The target, a DUF2442 domain-containing protein from Streptomyces, has this sequence: MEHAPIVVHRIAPSGGRRVTIRVGGTETVLGVAHKDADLIEFLRRVELPDPDELVFGDSTAIEWQADGPHVYEAEDEPPPADLP

The starting binder is a nanobody: EVQLLESGGGEVQPGGSLRLSCAASGFAFSKNIMSWYRQAPGKQREWVSTIFATGFTLYAESVKGRFTISRDNAKNTLYLQMSSLRAEDTAVYYCAKSRPLPDVSLEQLFKPDYWGQGTLVTVKP

The predicted pose of the binder on its target:
Amino acid sequence: MEHAPIVVHRIAPSGGRRVTIRVGGTETVLGVAHKDADLIEFLRRVELPDPDELVFGDSTAIEWQADGPHVYEAEDEPPPADLP
Amino acid sequence: EVQLLESGGGEVQPGGSLRLSCAASGFAFSKNIMSWYRQAPGKQREWVSTIFATGFTLYAESVKGRFTISRDNAKNTLYLQMSSLRAEDTAVYYCAKSRPLPDVSLEQLFKPDYWGQGTLVTVKP
Repeated sequence: MEHAPIVVHRIAPSGGRRVTIRVGGTETVLGVAHKDADLIEFLRRVELPDPDELVFGDSTAIEWQADGPHVYEAEDEPPPADLP
Repeated sequence: EVQLLESGGGEVQPGGSLRLSCAASGFAFSKNIMSWYRQAPGKQREWVSTIFATGFTLYAESVKGRFTISRDNAKNTLYLQMSSLRAEDTAVYYCAKSRPLPDVSLEQLFKPDYWGQGTLVTVKP
């Protein structure tokens, strides 16, 4: 199959990443993950085998879109610098 | 021998409700992922909803909030409660089971291996 069954979408402006699963050619939301443990729980709910290994291993079951794996928060903007 | 027999289809007015049932036999029902699919005339088969052995449920966006999947493991029966029915819900509805884990690849996790004969739901214009 050419597409991963699990998609972890880009980090939302409010933080976290929308996670979807492909079922019967359509995509539906599992939840919003704020850490790897959340993603692992979503995968356990849908009975994927060895969810820890899917998240941390060499699995092609998970597509991490735009942002890299295991990152769930956007970089914070630095505090405004004081101007003279 | 796996058998899936749907019932409960019929004609209904827009906005109406129907409850579909699927009597299952020949496999360990409580340990299997069960789904509803539908096919309108001339269209491709479309996924509607899935219920996992864990009890977790998923719905296609087009039916979310209007359809409820459930199962009764004591009766080996899968249900689909449909409400707020629309003309585009007209289709033959199929009960399906997926292969038991862990023998399936992730790409095939939800691919059904057995289908019922279907029950027709017609939503009048």

The site combines a hydrophobic strand surface on the target, including Ile21, Val23 and Leu30, with a helix end and loop running from Arg45 to Pro49. The binder meets it mainly through CDR2 and CDR3. Numbering is sequential along each chain and follows no antibody scheme.

All structures and effects on binding here are computed, not measured. Each design is made from, and compared with, the best so far, called the reference.

Could F56W/E107F weaken the interaction with the target?

Result: Unlikely; predicted binding stays similar, so the start remains the reference. Binder Trp56 keeps target Arg45 but loses Leu30 and Val46, while the new Phe107 reaches the target's N-terminal stretch and Thr60. Gain and loss may cancel.

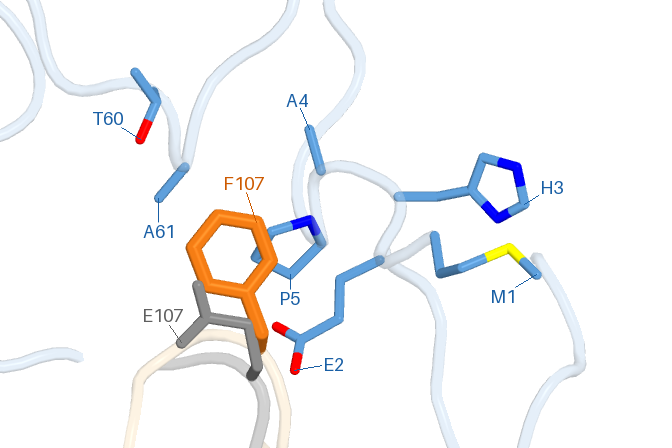
E107F is shown near target residues Met1 to Pro5 and Thr60, with the old side chain gray, the new one orange and the target blue. These views use one predicted model apiece and draw its polar contacts as dashes; only those that persist from model to model count as bonds in the text.

Does F52Y/F110W weaken binding?

Result: No, modelled binding looks unaffected, and neither replacement is kept. Binder Tyr52 lies against target Val46 and Glu47 as phenylalanine does. Binder Trp110 trades target Ile21 and Val23 for Pro5, one nonpolar surface for another.

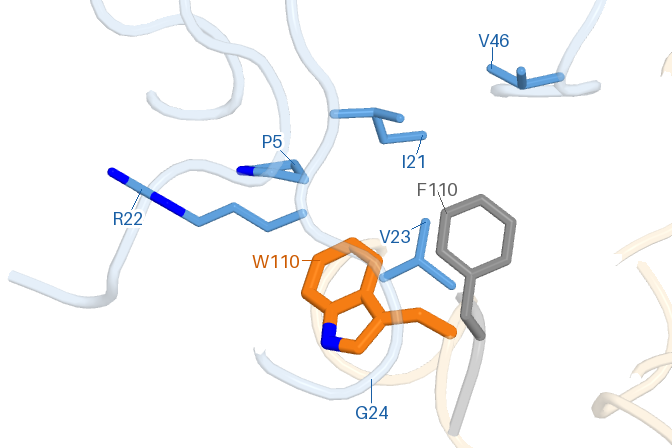
F110W is shown with target Pro5, Ile21, Val23 and Val46.

Is the F56P/L109F variant a stronger binder than the reference?

Result: No, it is predicted to be weaker. Binder Phe109 adds target Glu47 and Pro49 to its Leu48 contact, but Pro56 gives up target Leu30 and Val46. Binder Thr54 also switches its hydrogen bond from the target's Arg45 backbone to Glu47, suggesting that proline disturbs CDR2.

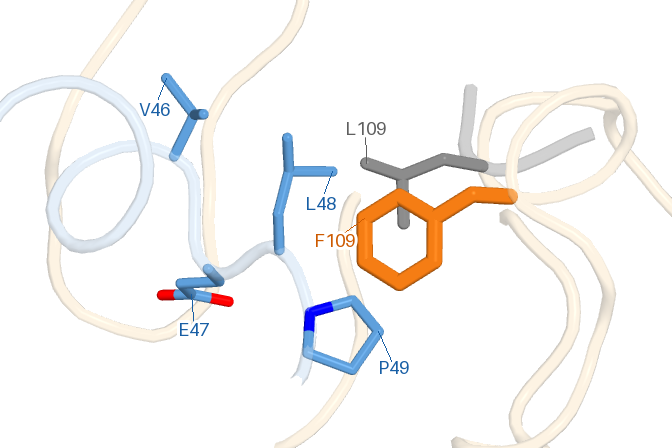
L109F is shown with target residues Val46 to Pro49.

True or false: F52D/A53R would boost the binder's affinity for the target.

Result: False; predicted affinity falls sharply. In the reference, Phe52 covers target Val46 and Glu47, and the binder's Ala53 backbone hydrogen-bonds to that glutamate. The variant cannot be placed reliably, so a penalty for burying charge is only a plausible explanation.

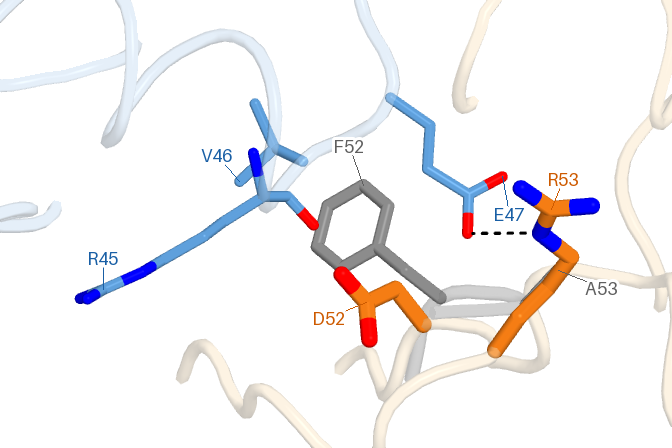
F52D/A53R is shown with target Arg45, Val46 and Glu47.

Does I33L/L101I strengthen how the binder holds onto the target?

Result: No, computed binding stays roughly where it was, and the reference stands. Both original side chains rest against target Glu47; binder Leu33 only grazes it, and Ile101 has no lasting contact. These peripheral contacts apparently contribute little.

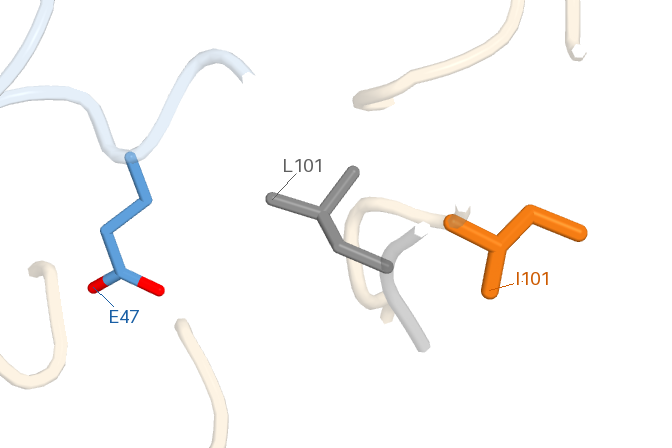
L101I is shown with target Glu47.

Could I33N/F52Y weaken the interaction with the target?

Result: Yes, the prediction is weaker binding. Binder Asn33 hardly reaches target Glu47, and Tyr52 retains only target Val46. Since Tyr52 and Leu33 are each tolerated in earlier designs, the polar asparagine is the likelier culprit, though it is never tested alone.

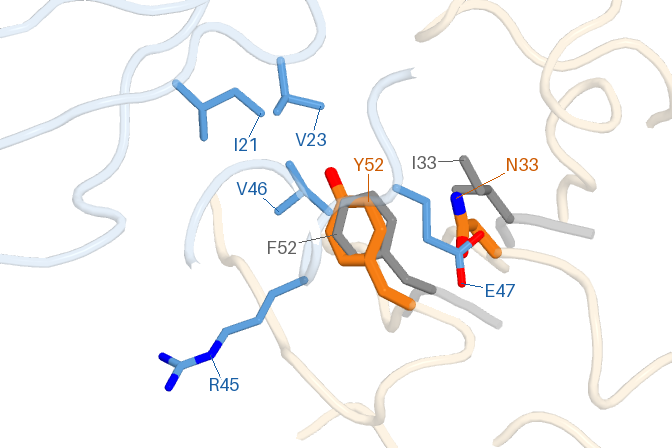
I33N/F52Y is shown with target Ile21, Val23, Val46 and Glu47.

Does P102D/Q108E weaken binding?

Result: No, it strengthens predicted binding, and this design becomes the reference. Neither position touches the target steadily, before or after, so direct contacts do not explain the gain. Binder Leu109 now reaches target Pro5 and Ile21, which may mean that CDR3 settles differently.

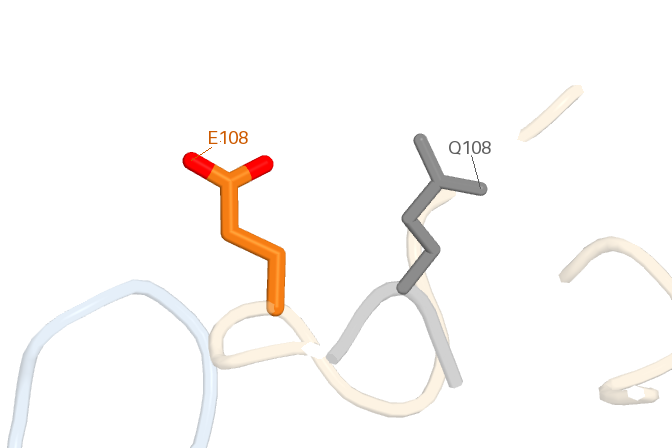
Q108E is shown with no target residue close enough to draw.

Is the F52W/A53H variant a stronger binder than the reference?

Result: No, it is predicted to be far weaker. Binder Trp52 adds a hydrogen bond to the target's Val46 backbone, and His53 bonds to target Glu47. However, binder Thr54 loses its bonds to target Arg45 and Glu47, and binder Ile33 loses its packing. The larger rings may crowd their neighbours out of place.

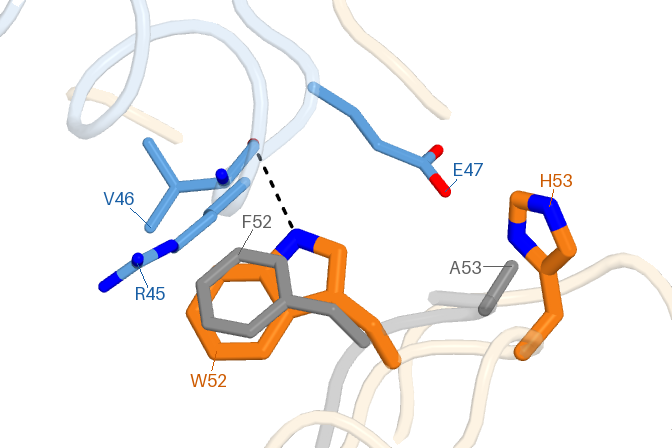
F52W/A53H is shown with target Arg45, Val46 and Glu47.

True or false: V104W/F110Y would boost the binder's affinity for the target.

Result: True, computed affinity goes up, and both replacements are carried forward. Binder Tyr110 keeps the ring's packing against target Ile21, Val23 and Leu48 and adds a hydrogen bond to the Val46 backbone, a plausible benefit of its hydroxyl. Binder Trp104 covers target Leu48 and Pro49, whereas valine meets Pro49, Leu54 and Ala61. Either change could account for the gain.

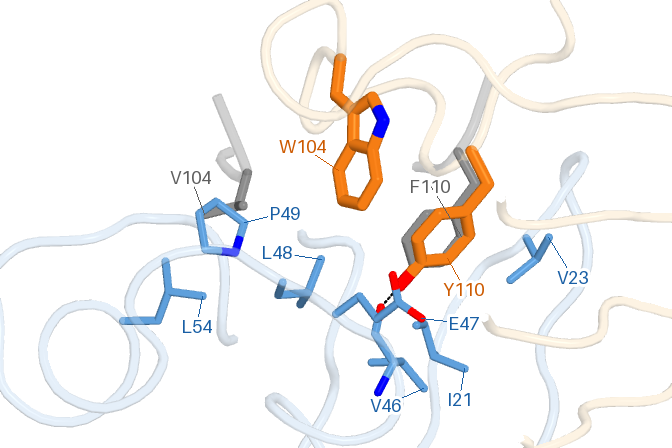
V104W/F110Y is shown with target Ile21, Val23, Val46, Leu48 and Pro49.

Does L101P/L109W strengthen how the binder holds onto the target?

Result: Yes, modelled binding strengthens, making this the reference. Binder Pro101 rests on target Leu48, whereas leucine only brushes Glu47 and Pro49. Binder Trp109 keeps target Pro5 and Leu48 and exchanges Ile21 for Ile6 and Ala61. Together they probably cover more hydrophobic surface.

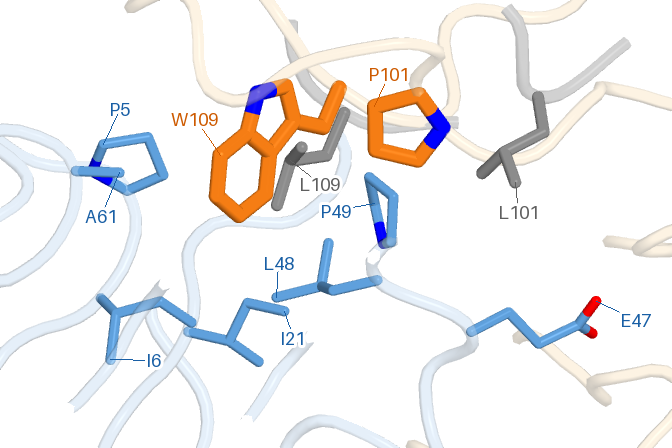
L101P/L109W is shown with target Pro5, Ile6, Leu48 and Ala61.

Could F52E/E108V weaken the interaction with the target?

Result: Yes, a large loss is predicted. The binder adopts a different pose, with its Glu52 hydrogen-bonding to target Ser59 and Thr60 instead of covering Val46 and Glu47. Binder Val108 loses a faint contact with target Gly24 and Gly25. A carboxylate probably sits poorly beside the target's Glu47.

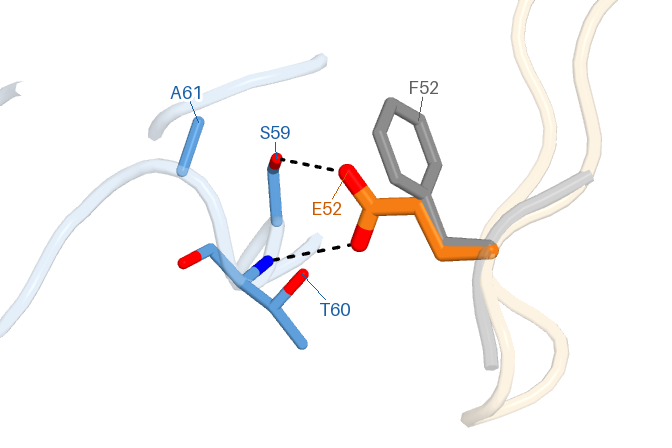
F52E is shown with target Ser59, Thr60 and Ala61, the old binder laid onto the new pose.

Does F52R/Y110W weaken binding?

Result: Yes, predicted binding drops steeply. The reference's Phe52 and Tyr110 both engage target Val46, but the variant has no trustworthy pose from which to read contacts. Offering a positive charge to target Glu47 does not appear to be enough.

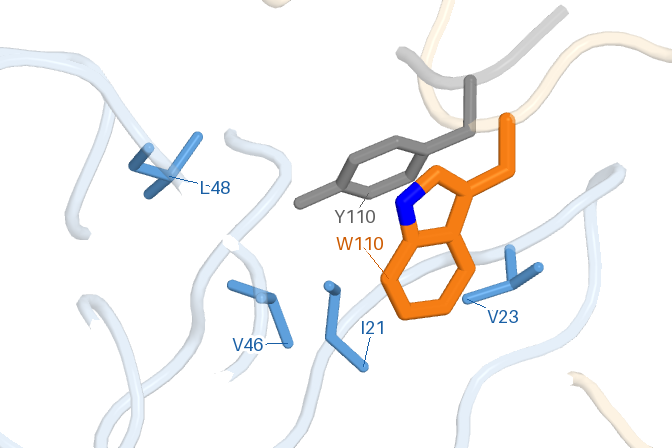
Y110W is shown with target Ile21, Val23, Val46 and Leu48.

Is the T54I/W104A variant a stronger binder than the reference?

Result: No, it is expected to be much weaker. Binder Ile54 still touches target Arg45 but has no hydroxyl to bond to its backbone. In the current reference, Trp104 bonds to the target's Pro49 backbone and lies across Pro49, Asp50, Glu53 and Leu54; alanine holds none of these. Both losses may matter.

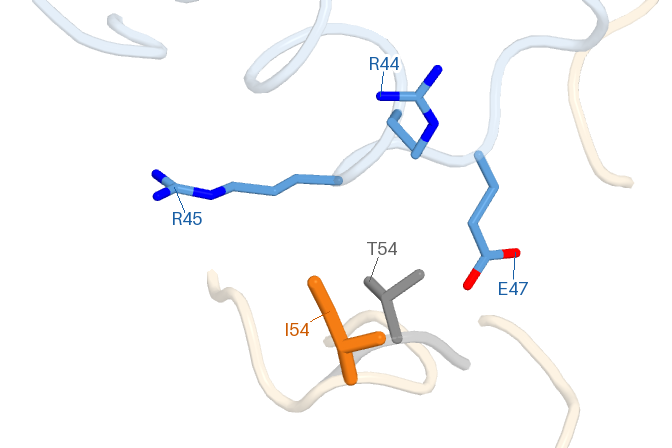
T54I is shown with target Arg44, Arg45 and Glu47.

True or false: F56P/S105T would boost the binder's affinity for the target.

Result: False; predicted affinity goes down. Binder position 105 has no steady contact either way. Binder Pro56 again loses target Leu30 and Val46, and binder Thr54 again loses its bond to target Arg45. The earlier Trp56 design sheds the same packing without a net penalty, so proline's backbone constraint may be part of the cost.

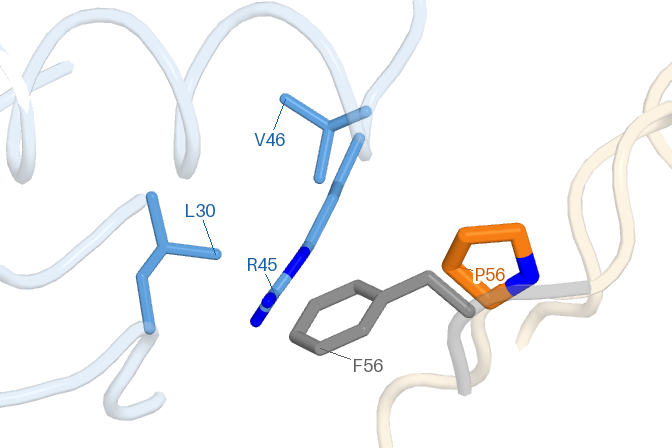
F56P is shown with target Leu30, Arg45 and Val46.

Does T50Q/Y110A strengthen how the binder holds onto the target?

Result: No, computed binding gets far weaker. Binder position 50 only skims target Val23 in either form. Binder Ala110 gives up target Ile21, Val23 and the Val46 backbone bond. Although binder Trp109 picks up the latter two, the missing ring is the likely cause.

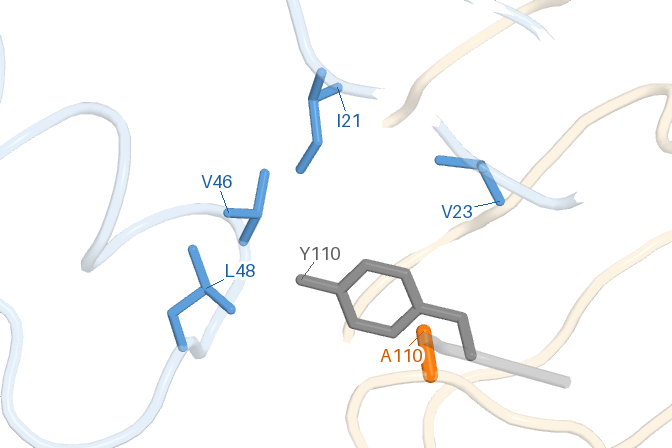
Y110A is shown with target Ile21, Val23, Val46 and Leu48.

Could W104S/W109I weaken the interaction with the target?

Result: Yes, it is predicted to. Binder Ser104 loses the target patch around Pro49. Binder Ile109 keeps target Pro5 and gains Ile21, but lets go of Ile6, Leu48 and Ala61. The smaller side chains seem unable to span these surfaces.

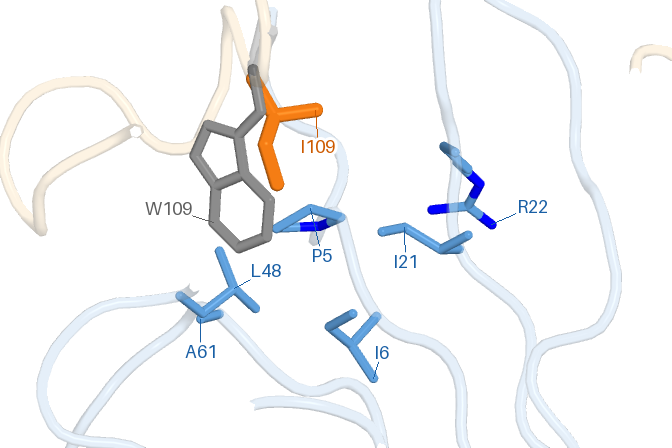
W109I is shown with target Pro5, Ile6, Ile21, Leu48 and Ala61.

Does F52H/P100R weaken binding?

Result: Yes, modelled binding is far weaker. Binder His52 still meets target Val46 and Glu47, and Arg100 turns a glancing contact with that glutamate into a salt bridge. Elsewhere, binder Tyr59, Pro101 and Trp109 lose target Thr28, Leu48 and Ile6 respectively. The new ion pair may come at the expense of the wider fit.

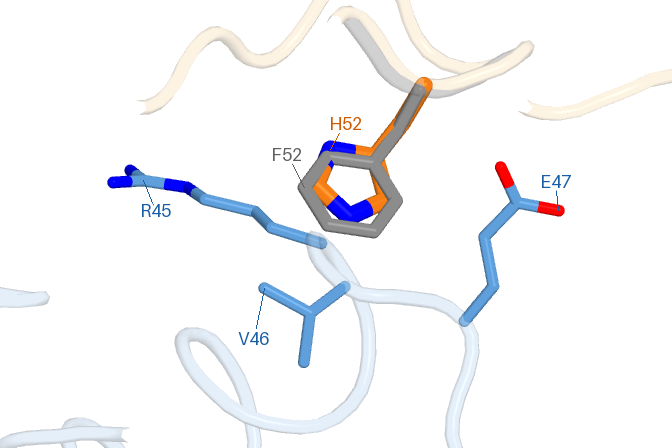
F52H is shown with target Arg45, Val46 and Glu47.

Is the W109L/Y110F variant a stronger binder than the reference?

Result: No, it is predicted to be far weaker. With both starting residues restored, binder Leu109 holds only target Leu48, while Phe110 packs against target Ile21, Val23 and Val46 without the hydrogen bond. This suggests that the broad indole, the hydroxyl or both are important.

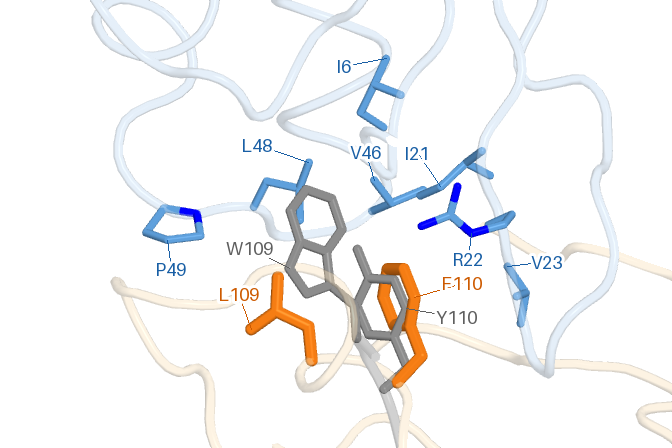
W109L/Y110F is shown with target Ile6, Ile21, Val23, Val46 and Leu48.

The best design of the series carries L101P/P102D/V104W/Q108E/L109W/F110Y. It has a confidently modelled interface and is predicted to bind far better than the start.

Its sequence is: EVQLLESGGGEVQPGGSLRLSCAASGFAFSKNIMSWYRQAPGKQREWVSTIFATGFTLYAESVKGRFTISRDNAKNTLYLQMSSLRAEDTAVYYCAKSRPPDDWSLEEWYKPDYWGQGTLVTVKP

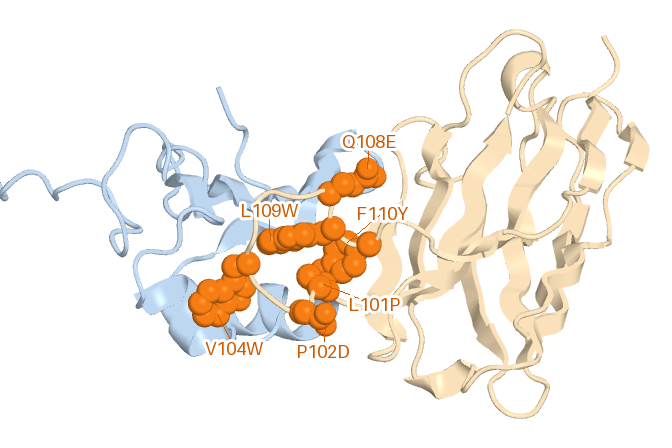
The whole final complex is shown with the target pale blue, the binder pale orange and the side chains that differ from the start as orange spheres.

What does this target want from a binder? Replacements come in pairs here, so preferences at single positions are inferences. In CDR2, the predictions favor phenylalanine at 52 against target Val46 and Glu47, with tyrosine tolerated in one pairing. They also favor a small Ala53, a Thr54 hydroxyl for the target's Arg45 backbone, and an aromatic residue at 56. Nearby, binder position 33 seems best kept aliphatic, while binder Trp47, Leu58 and Tyr59, never varied, hold the strand around target Thr28.

In CDR3, the predictions favor large aromatics: Trp104 beside target Pro49, Trp109 across target Pro5, Ile6, Leu48 and Ala61, and Tyr110 on target Ile21 and Val23 with a bond to the Val46 backbone. Binder Pro101 adds packing, and Asp102 and Glu108 may help indirectly. The predictions disfavor designs with charge, histidine or tryptophan at binder position 52, proline at 56, or small side chains in place of the CDR3 aromatics, even when a new hydrogen bond or salt bridge appears in exchange.